# Substitutions in a minibinder against a Heimdallarchaeum MoaD family protein

The target is a MoaD family protein from Heimdallarchaeum, or possibly one domain of it. MoaD proteins are small sulfur carriers with a ubiquitin-like fold.

Target sequence: MSSSLPSVTVLFYSKIKQLVGKKKIDLNSDSIEDLLQKLFTLFGRSLFDELMLDEGVIKPQWRIVVNGRNINLLSGLSTKLKGGDLIAIVPAIAGG

The starting design is a helical minibinder of 78 residues: DEEEAEISLAEKRRIIRSLLSRVRRLLRNPKVSAYIRNNLKFYLHFLSELVQEDDDRDFVRLVRNFSDVLRDIARAVA

The two are predicted to dock like this:
Amino acid sequence: MSSSLPSVTVLFYSKIKQLVGKKKIDLNSDSIEDLLQKLFTLFGRSLFDELMLDEGVIKPQWRIVVNGRNINLLSGLSTKLKGGDLIAIVPAIAGG
Amino acid sequence: DEEEAEISLAEKRRIIRSLLSRVRRLLRNPKVSAYIRNNLKFYLHFLSELVQEDDDRDFVRLVRNFSDVLRDIARAVA
Repeated sequence: MSSSLPSVTVLFYSKIKQLVGKKKIDLNSDSIEDLLQKLFTLFGRSLFDELMLDEGVIKPQWRIVVNGRNINLLSGLSTKLKGGDLIAIVPAIAGG
Repeated sequence: DEEEAEISLAEKRRIIRSLLSRVRRLLRNPKVSAYIRNNLKFYLHFLSELVQEDDDRDFVRLVRNFSDVLRDIARAVA
């Protein structure tokens, strides 16, 4: 919930940047799953439709990177966040 | 734009080429697991995009983060 959560920065690239209308945003969030819910609340269904196959599954053309590490090397959507973390949502190379 | 803030475009390109060289060297190392190798291939793509990062502070943070990741991988397979 609210103000006790760590402050993190999210960087947007490519079509996600166009849909969101900005390069970056600061949010309070303690996990990737919580972060995504907040982003979908802020930017709506078009962001969800571009990023997600369904609830809980990121489309394969996108990667989420926390401080340089792809979340699939971490805990996926359950990856915990700390204050000052830098999250990038980046197009992947298909078939990669 | 034309502001010479902290890092010129030429310097950004030089830094990224250095990181790409490190990624390519790791990709040739047979001790790198298939799982890590797939992530190194993704880094080739993402590092190529970073040269376009407008905010120099964000650029520096991303470069440092990736350099640390590459260093950790290199140490693990040394």

The site centres on a strand surface that includes target L11, Y13, V65, L86, A88 and V90. Around it lie K23 and K24, the loop from N67 to N70, a helix carrying N72 and L73, and the segment from P91 to A94. The binder faces this site with helices 2 and 3 and the loop between them.

All structures here are computer models, and the effects on binding are predicted from them rather than measured. Each trial makes one substitution in the template, the best design up to that point.

## The strand surface

Trial 1 makes D58N in binder helix 3, where the aspartate forms a salt bridge with target K24 and rests against L11. Should the binder carry D58N, its predicted affinity will fall sharply, so the template stays. The variant cannot be placed reliably on the target. Asparagine keeps the shape of aspartate without its charge, and probably offers nothing to make up for the salt bridge.

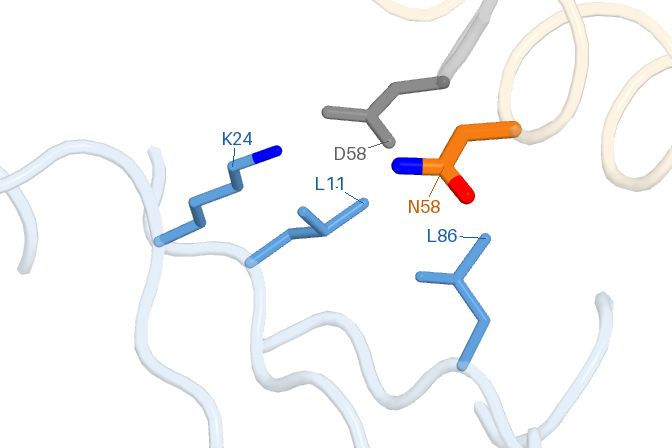
D58N beside target L11, K24 and L86, with the old side chain gray, the new one orange and target residues blue. Each close-up shows one of several predicted models, with close polar atoms joined by dashes; a bond that most other predictions lack is treated as absent in the text.

Trial 2 makes E49M in helix 2, where the glutamate has no consistent contact with the target. The predicted affinity conferred by E49M exceeds that of the template, and the substitution is carried forward. The methionine lies against target Y13 and P91, and binder F46 gains a contact with target V65. A flexible nonpolar chain probably suits these two rings better than a carboxylate, which is costly to withdraw from water.

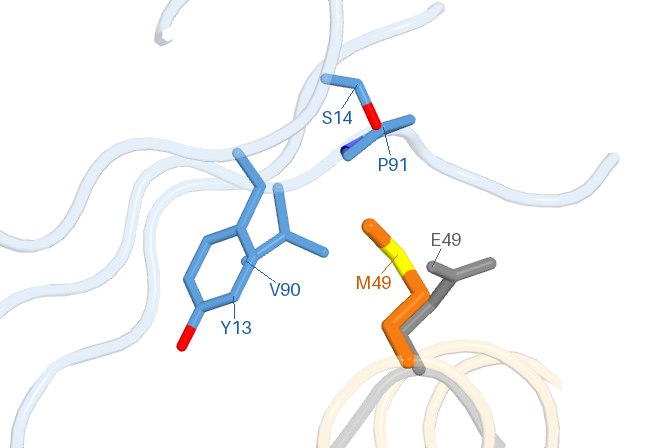
E49M with target Y13, S14, V90 and P91.

## Around the target's G68 loop

Trial 3 makes N65L in helix 3, replacing an asparagine that touches target N67. In the models, N65L appears to have no real effect on binding, and the template is retained. Leucine touches N67 as well, which suggests that this contact does not require a polar group.

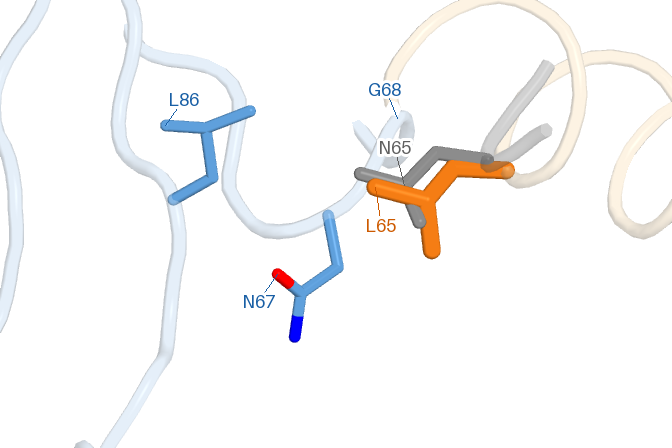
N65L with target N67, G68 and L86.

Trial 4 makes V69L one helical turn further along, where the valine sits against target G68 and R69. With V69L applied, predicted binding is reduced, and valine stays. Leucine keeps the contact with R69 but loses G68, and a new hydrogen bond from binder Y43 to the backbone of target N70 does not compensate. Valine branches close to its own backbone and may therefore fit this loop more closely.

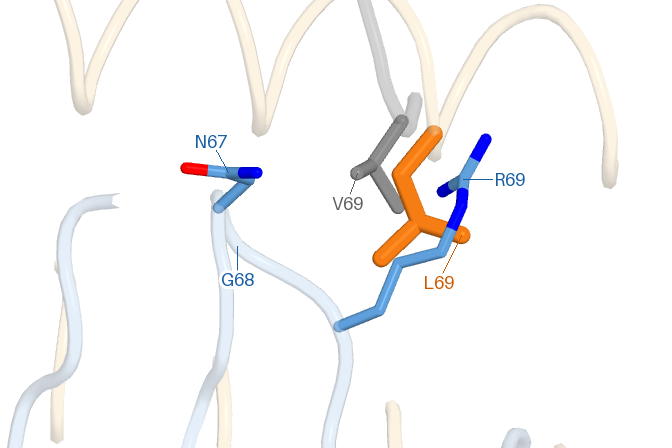
V69L with target N67, G68 and R69.

Trial 5 makes R61V in helix 3. The arginine donates a hydrogen bond to the backbone of target G84 and lies along L86. The computed verdict on R61V is greatly reduced binding, and it is not adopted. Valine still touches L86, and binder Y43 again reaches target N70, but the bond to G84 is gone. Arginine probably serves here because it combines a long nonpolar stem with a hydrogen-bonding tip.

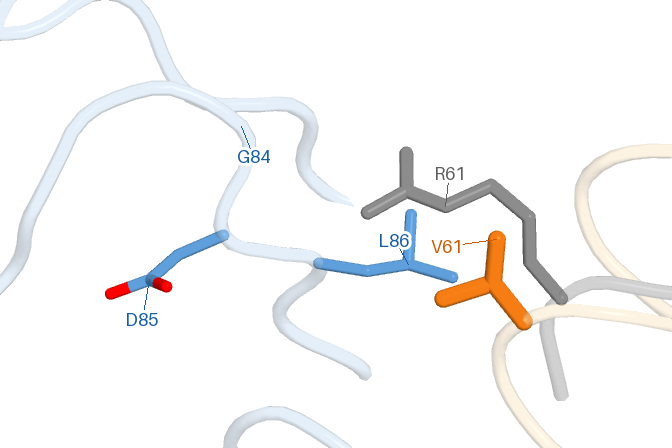
R61V with target G84, D85 and L86.

Trial 6 makes Y43E in helix 2, where the tyrosine forms a hydrogen bond with the backbone of target G68. The predicted outcome of Y43E is a large loss of binding, so tyrosine is kept. Modelling gives no dependable arrangement of the complex. Glutamate is shorter, lacks the ring and cannot ordinarily donate a hydrogen bond, any of which could explain the loss.

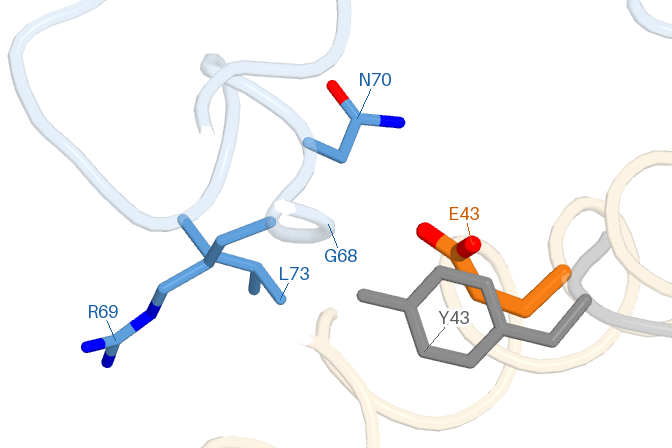
Y43E with target G68, R69, N70 and L73.

Trial 7 makes V69P, returning to the valine that meets target G68 and R69. With this proline in the binder, affinity is expected to drop steeply, and the template stands. The variant has no well-defined position on the target. Proline lacks the backbone amide hydrogen that a helix needs, so it probably distorts helix 3 as well as changing the local fit.

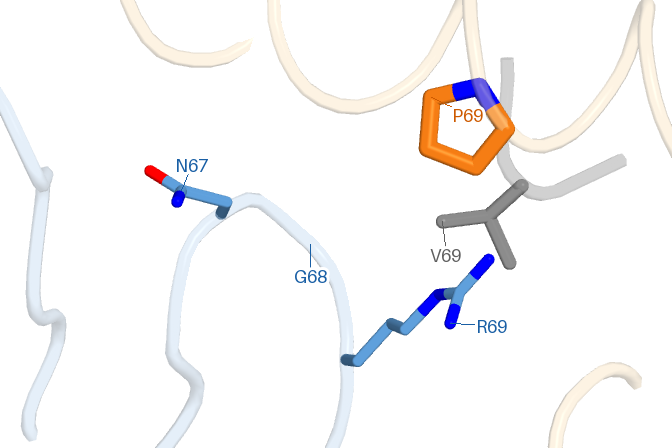
V69P with target N67, G68 and R69.

## Beside target L11

Trial 8 makes L62F in helix 3, where the leucine nestles against target L11 and L86. The modelled affinity conferred by L62F trails that of the template by a wide margin, and leucine stays. Phenylalanine keeps both partners and extends to target G68, but binder F66 loses its own contact with G68. The larger ring probably crowds a space that leucine already fills, showing how an added contact can come at a neighbour's expense.

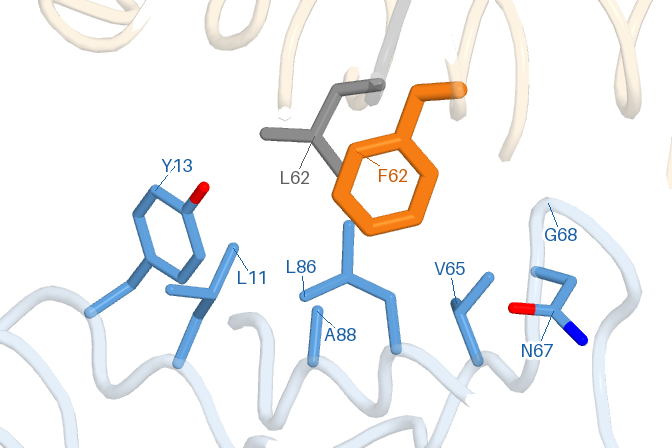
L62F with target L11, G68, L86 and neighbouring residues.

Trial 9 makes D58G, removing the side chain that pairs with target K24. D58G appears to impair predicted binding severely and is set aside. As with asparagine, no trustworthy binding geometry emerges. Glycine gives up the salt bridge without supplying another contact, and its flexibility may also loosen helix 3.

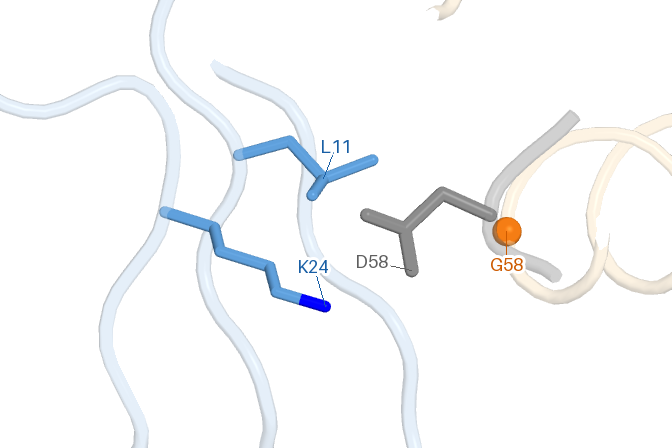
D58G with target L11 and K24.

## Binder helix 2 near target L73

Trial 10 makes Y35L. The tyrosine lies against target L73 and forms a hydrogen bond with the backbone of N72. With Y35L applied, binding is predicted to be enhanced, and this variant becomes the template, carrying both E49M and Y35L. Leucine preserves the nonpolar contact with L73. Although the tyrosine's hydrogen bond is lost, binder N39 now forms one with target N72, so the smaller side chain may let this part of the helix settle more favorably.

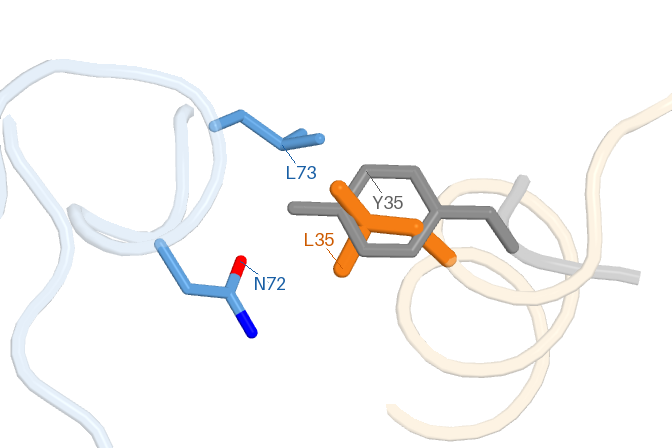
Y35L with target N72 and L73.

Trial 11 makes R37A at a helix 2 position that has no persistent contact with the target. The predicted verdict on R37A is essentially unchanged binding, and the template keeps arginine. Alanine does not engage the target either, as expected for a position outside the interface.

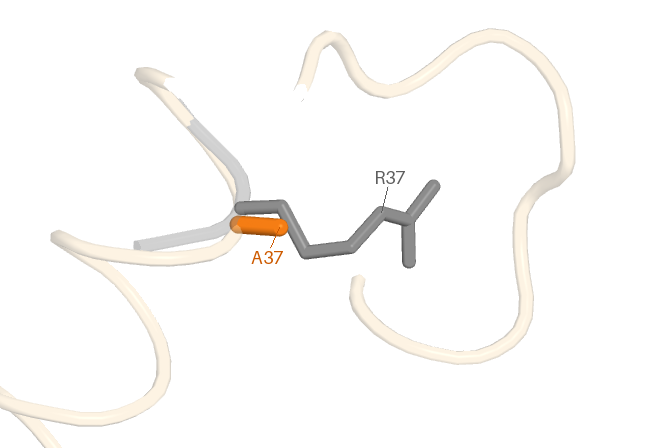
R37A, with no target residue near enough to be drawn.

## Binder helix 3 and the edges of the site

Trial 12 makes N65D at the asparagine beside target N67. The computed outcome of N65D is no real change in binding, and it is not carried forward. Aspartate maintains the contact. Elsewhere, binder M49 reaches target V90 and binder R61 forms a hydrogen bond with N67, while binder E53 loses its salt bridge to target K23. These shifts may offset one another.

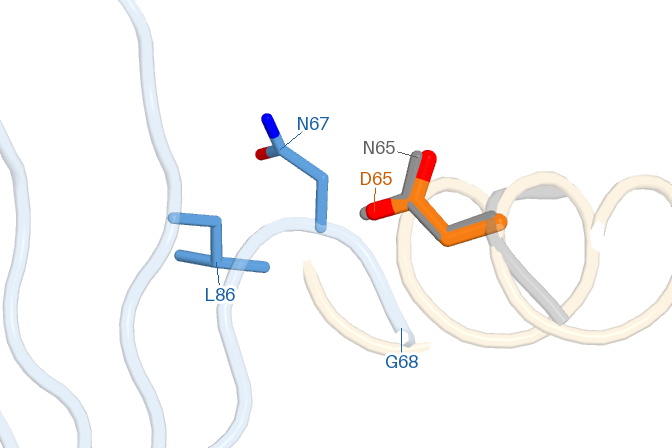
N65D with target N67, G68 and L86.

Trial 13 makes D58M, again replacing the salt-bridge partner of target K24. Should the binder carry D58M, its predicted affinity will hold about steady, so the template retains aspartate. Methionine gives up the salt bridge but settles against target L11 and L86. Binder M49 also gains target V90 and binder D54 pairs with target K23, while binder E53 loses its hydrogen bond to target Y13.

Position 58 thus seems to accept either a charge that pairs with K24 or a nonpolar chain that reaches both leucines. Asparagine and glycine provide neither, although they were tried on earlier templates.

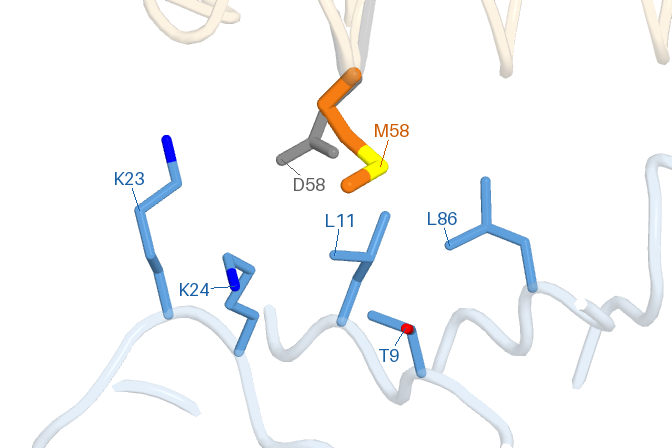
D58M with target L11, K23, K24 and L86.

Trial 14 makes H45G in helix 2. The histidine forms hydrogen bonds with the backbone of target P91 and A94 and touches I93 and A94. The predicted affinity conferred by H45G roughly equals that of the template, which is retained. Glycine only grazes A94, so the contacts do not explain the result. One possibility is that the target's tail is mobile and contacts with it add little.

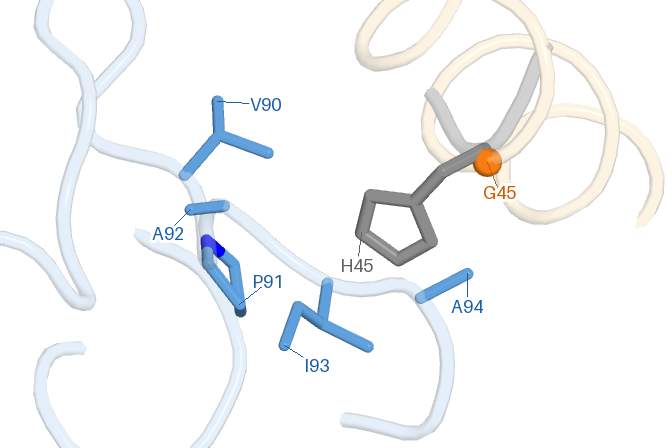
H45G with the target segment from V90 to A94.

Trial 15 makes N65H, another replacement for the asparagine next to target N67. H45 and the rest of the template are unaltered. N65H appears to leave modelled binding about where it was and is not adopted. Histidine keeps the contact and adds a hydrogen bond to N67. Since asparagine, leucine, aspartate and histidine all fare similarly, the position is probably exposed enough that such a bond merely replaces one with water.

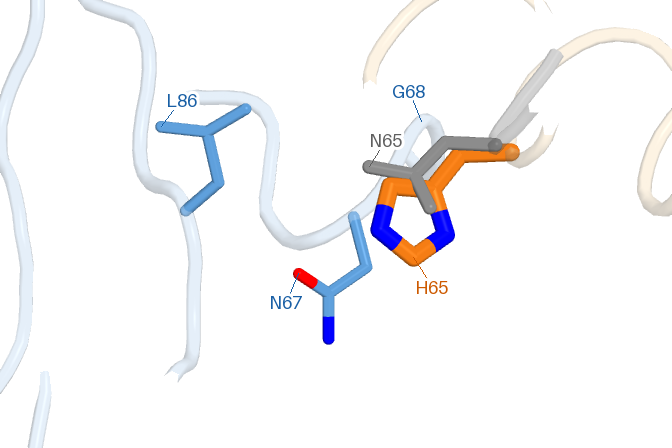
N65H with target N67, G68 and L86.

## The nonpolar face of binder helix 2

Trial 16 makes I36M, where the isoleucine touches target L73. With I36M applied, predicted binding is maintained, and isoleucine stays. Methionine makes the same contact, suggesting that either nonpolar shape can cover this part of L73.

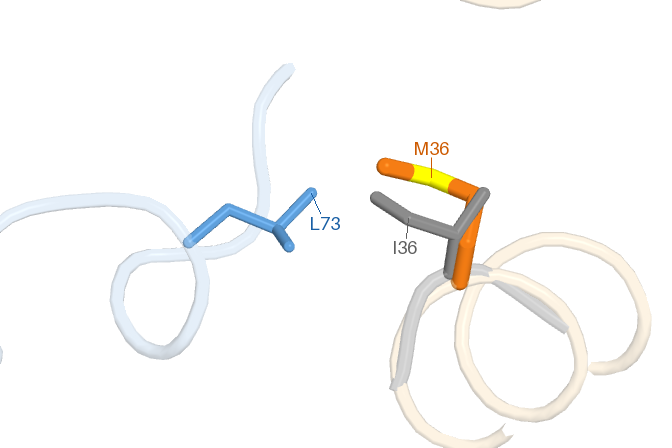
I36M with target L73.

Trial 17 makes F46A. The phenylalanine lies across target Y13, A88 and V90 on the strand surface. The predicted verdict on F46A is reduced binding, and the template stands. Alanine retains only a marginal contact with V90, probably leaving a gap over the nonpolar patch that the ring covered.

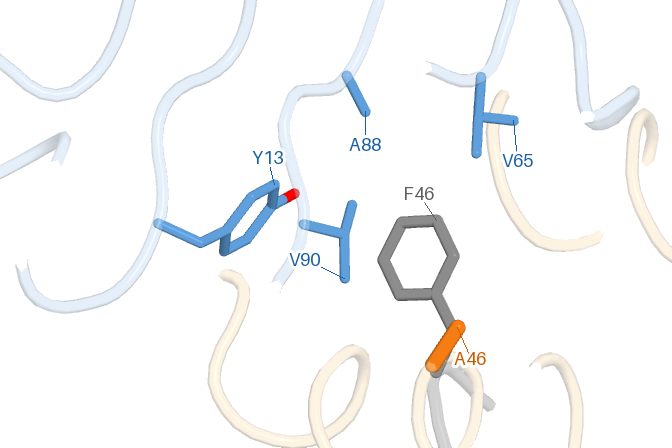
F46A with target Y13, V65, A88 and V90.

## The resulting design and the target's preferences

The best design carries E49M and Y35L. Its predicted binding is far better than that of the starting design, and its interface is modelled with confidence.

Final sequence: DEEEAEISLAEKRRIIRSLLSRVRRLLRNPKVSALIRNNLKFYLHFLSMLVQEDDDRDFVRLVRNFSDVLRDIARAVA

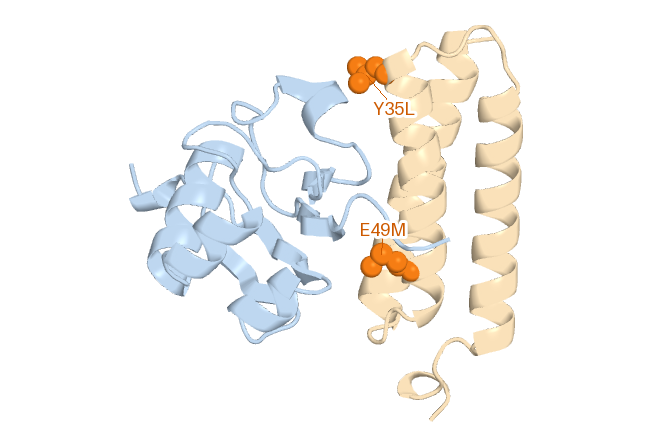
The whole final complex, with the target pale blue, the binder pale orange and the side chains that differ from the start shown as orange spheres.

The predictions favor well-fitted nonpolar side chains at several binder positions: F46 over target Y13, A88 and V90, M49 against Y13 and P91, and L62 against L11 and L86. Leucine at 35 suits target L73, and valine at 69 suits the G68 loop.

They also favor polar groups that reach the target's backbone, with binder Y43 bonding to G68 and binder R61 to G84. Position 58 does best with aspartate for target K24 or methionine for L11 and L86. Binder positions 36, 37, 45 and 65 tolerate the replacements tried. Binder N39, F42, E53, D55, F66 and D72 also contact the target, but their importance is untested.

The changes to avoid, according to the models, are extra bulk at 62, leucine or proline at 69, shrinking 46 to alanine, removing the backbone-bonding groups at 43 or 61, and giving up the charge at 58 without a nonpolar contact in its place.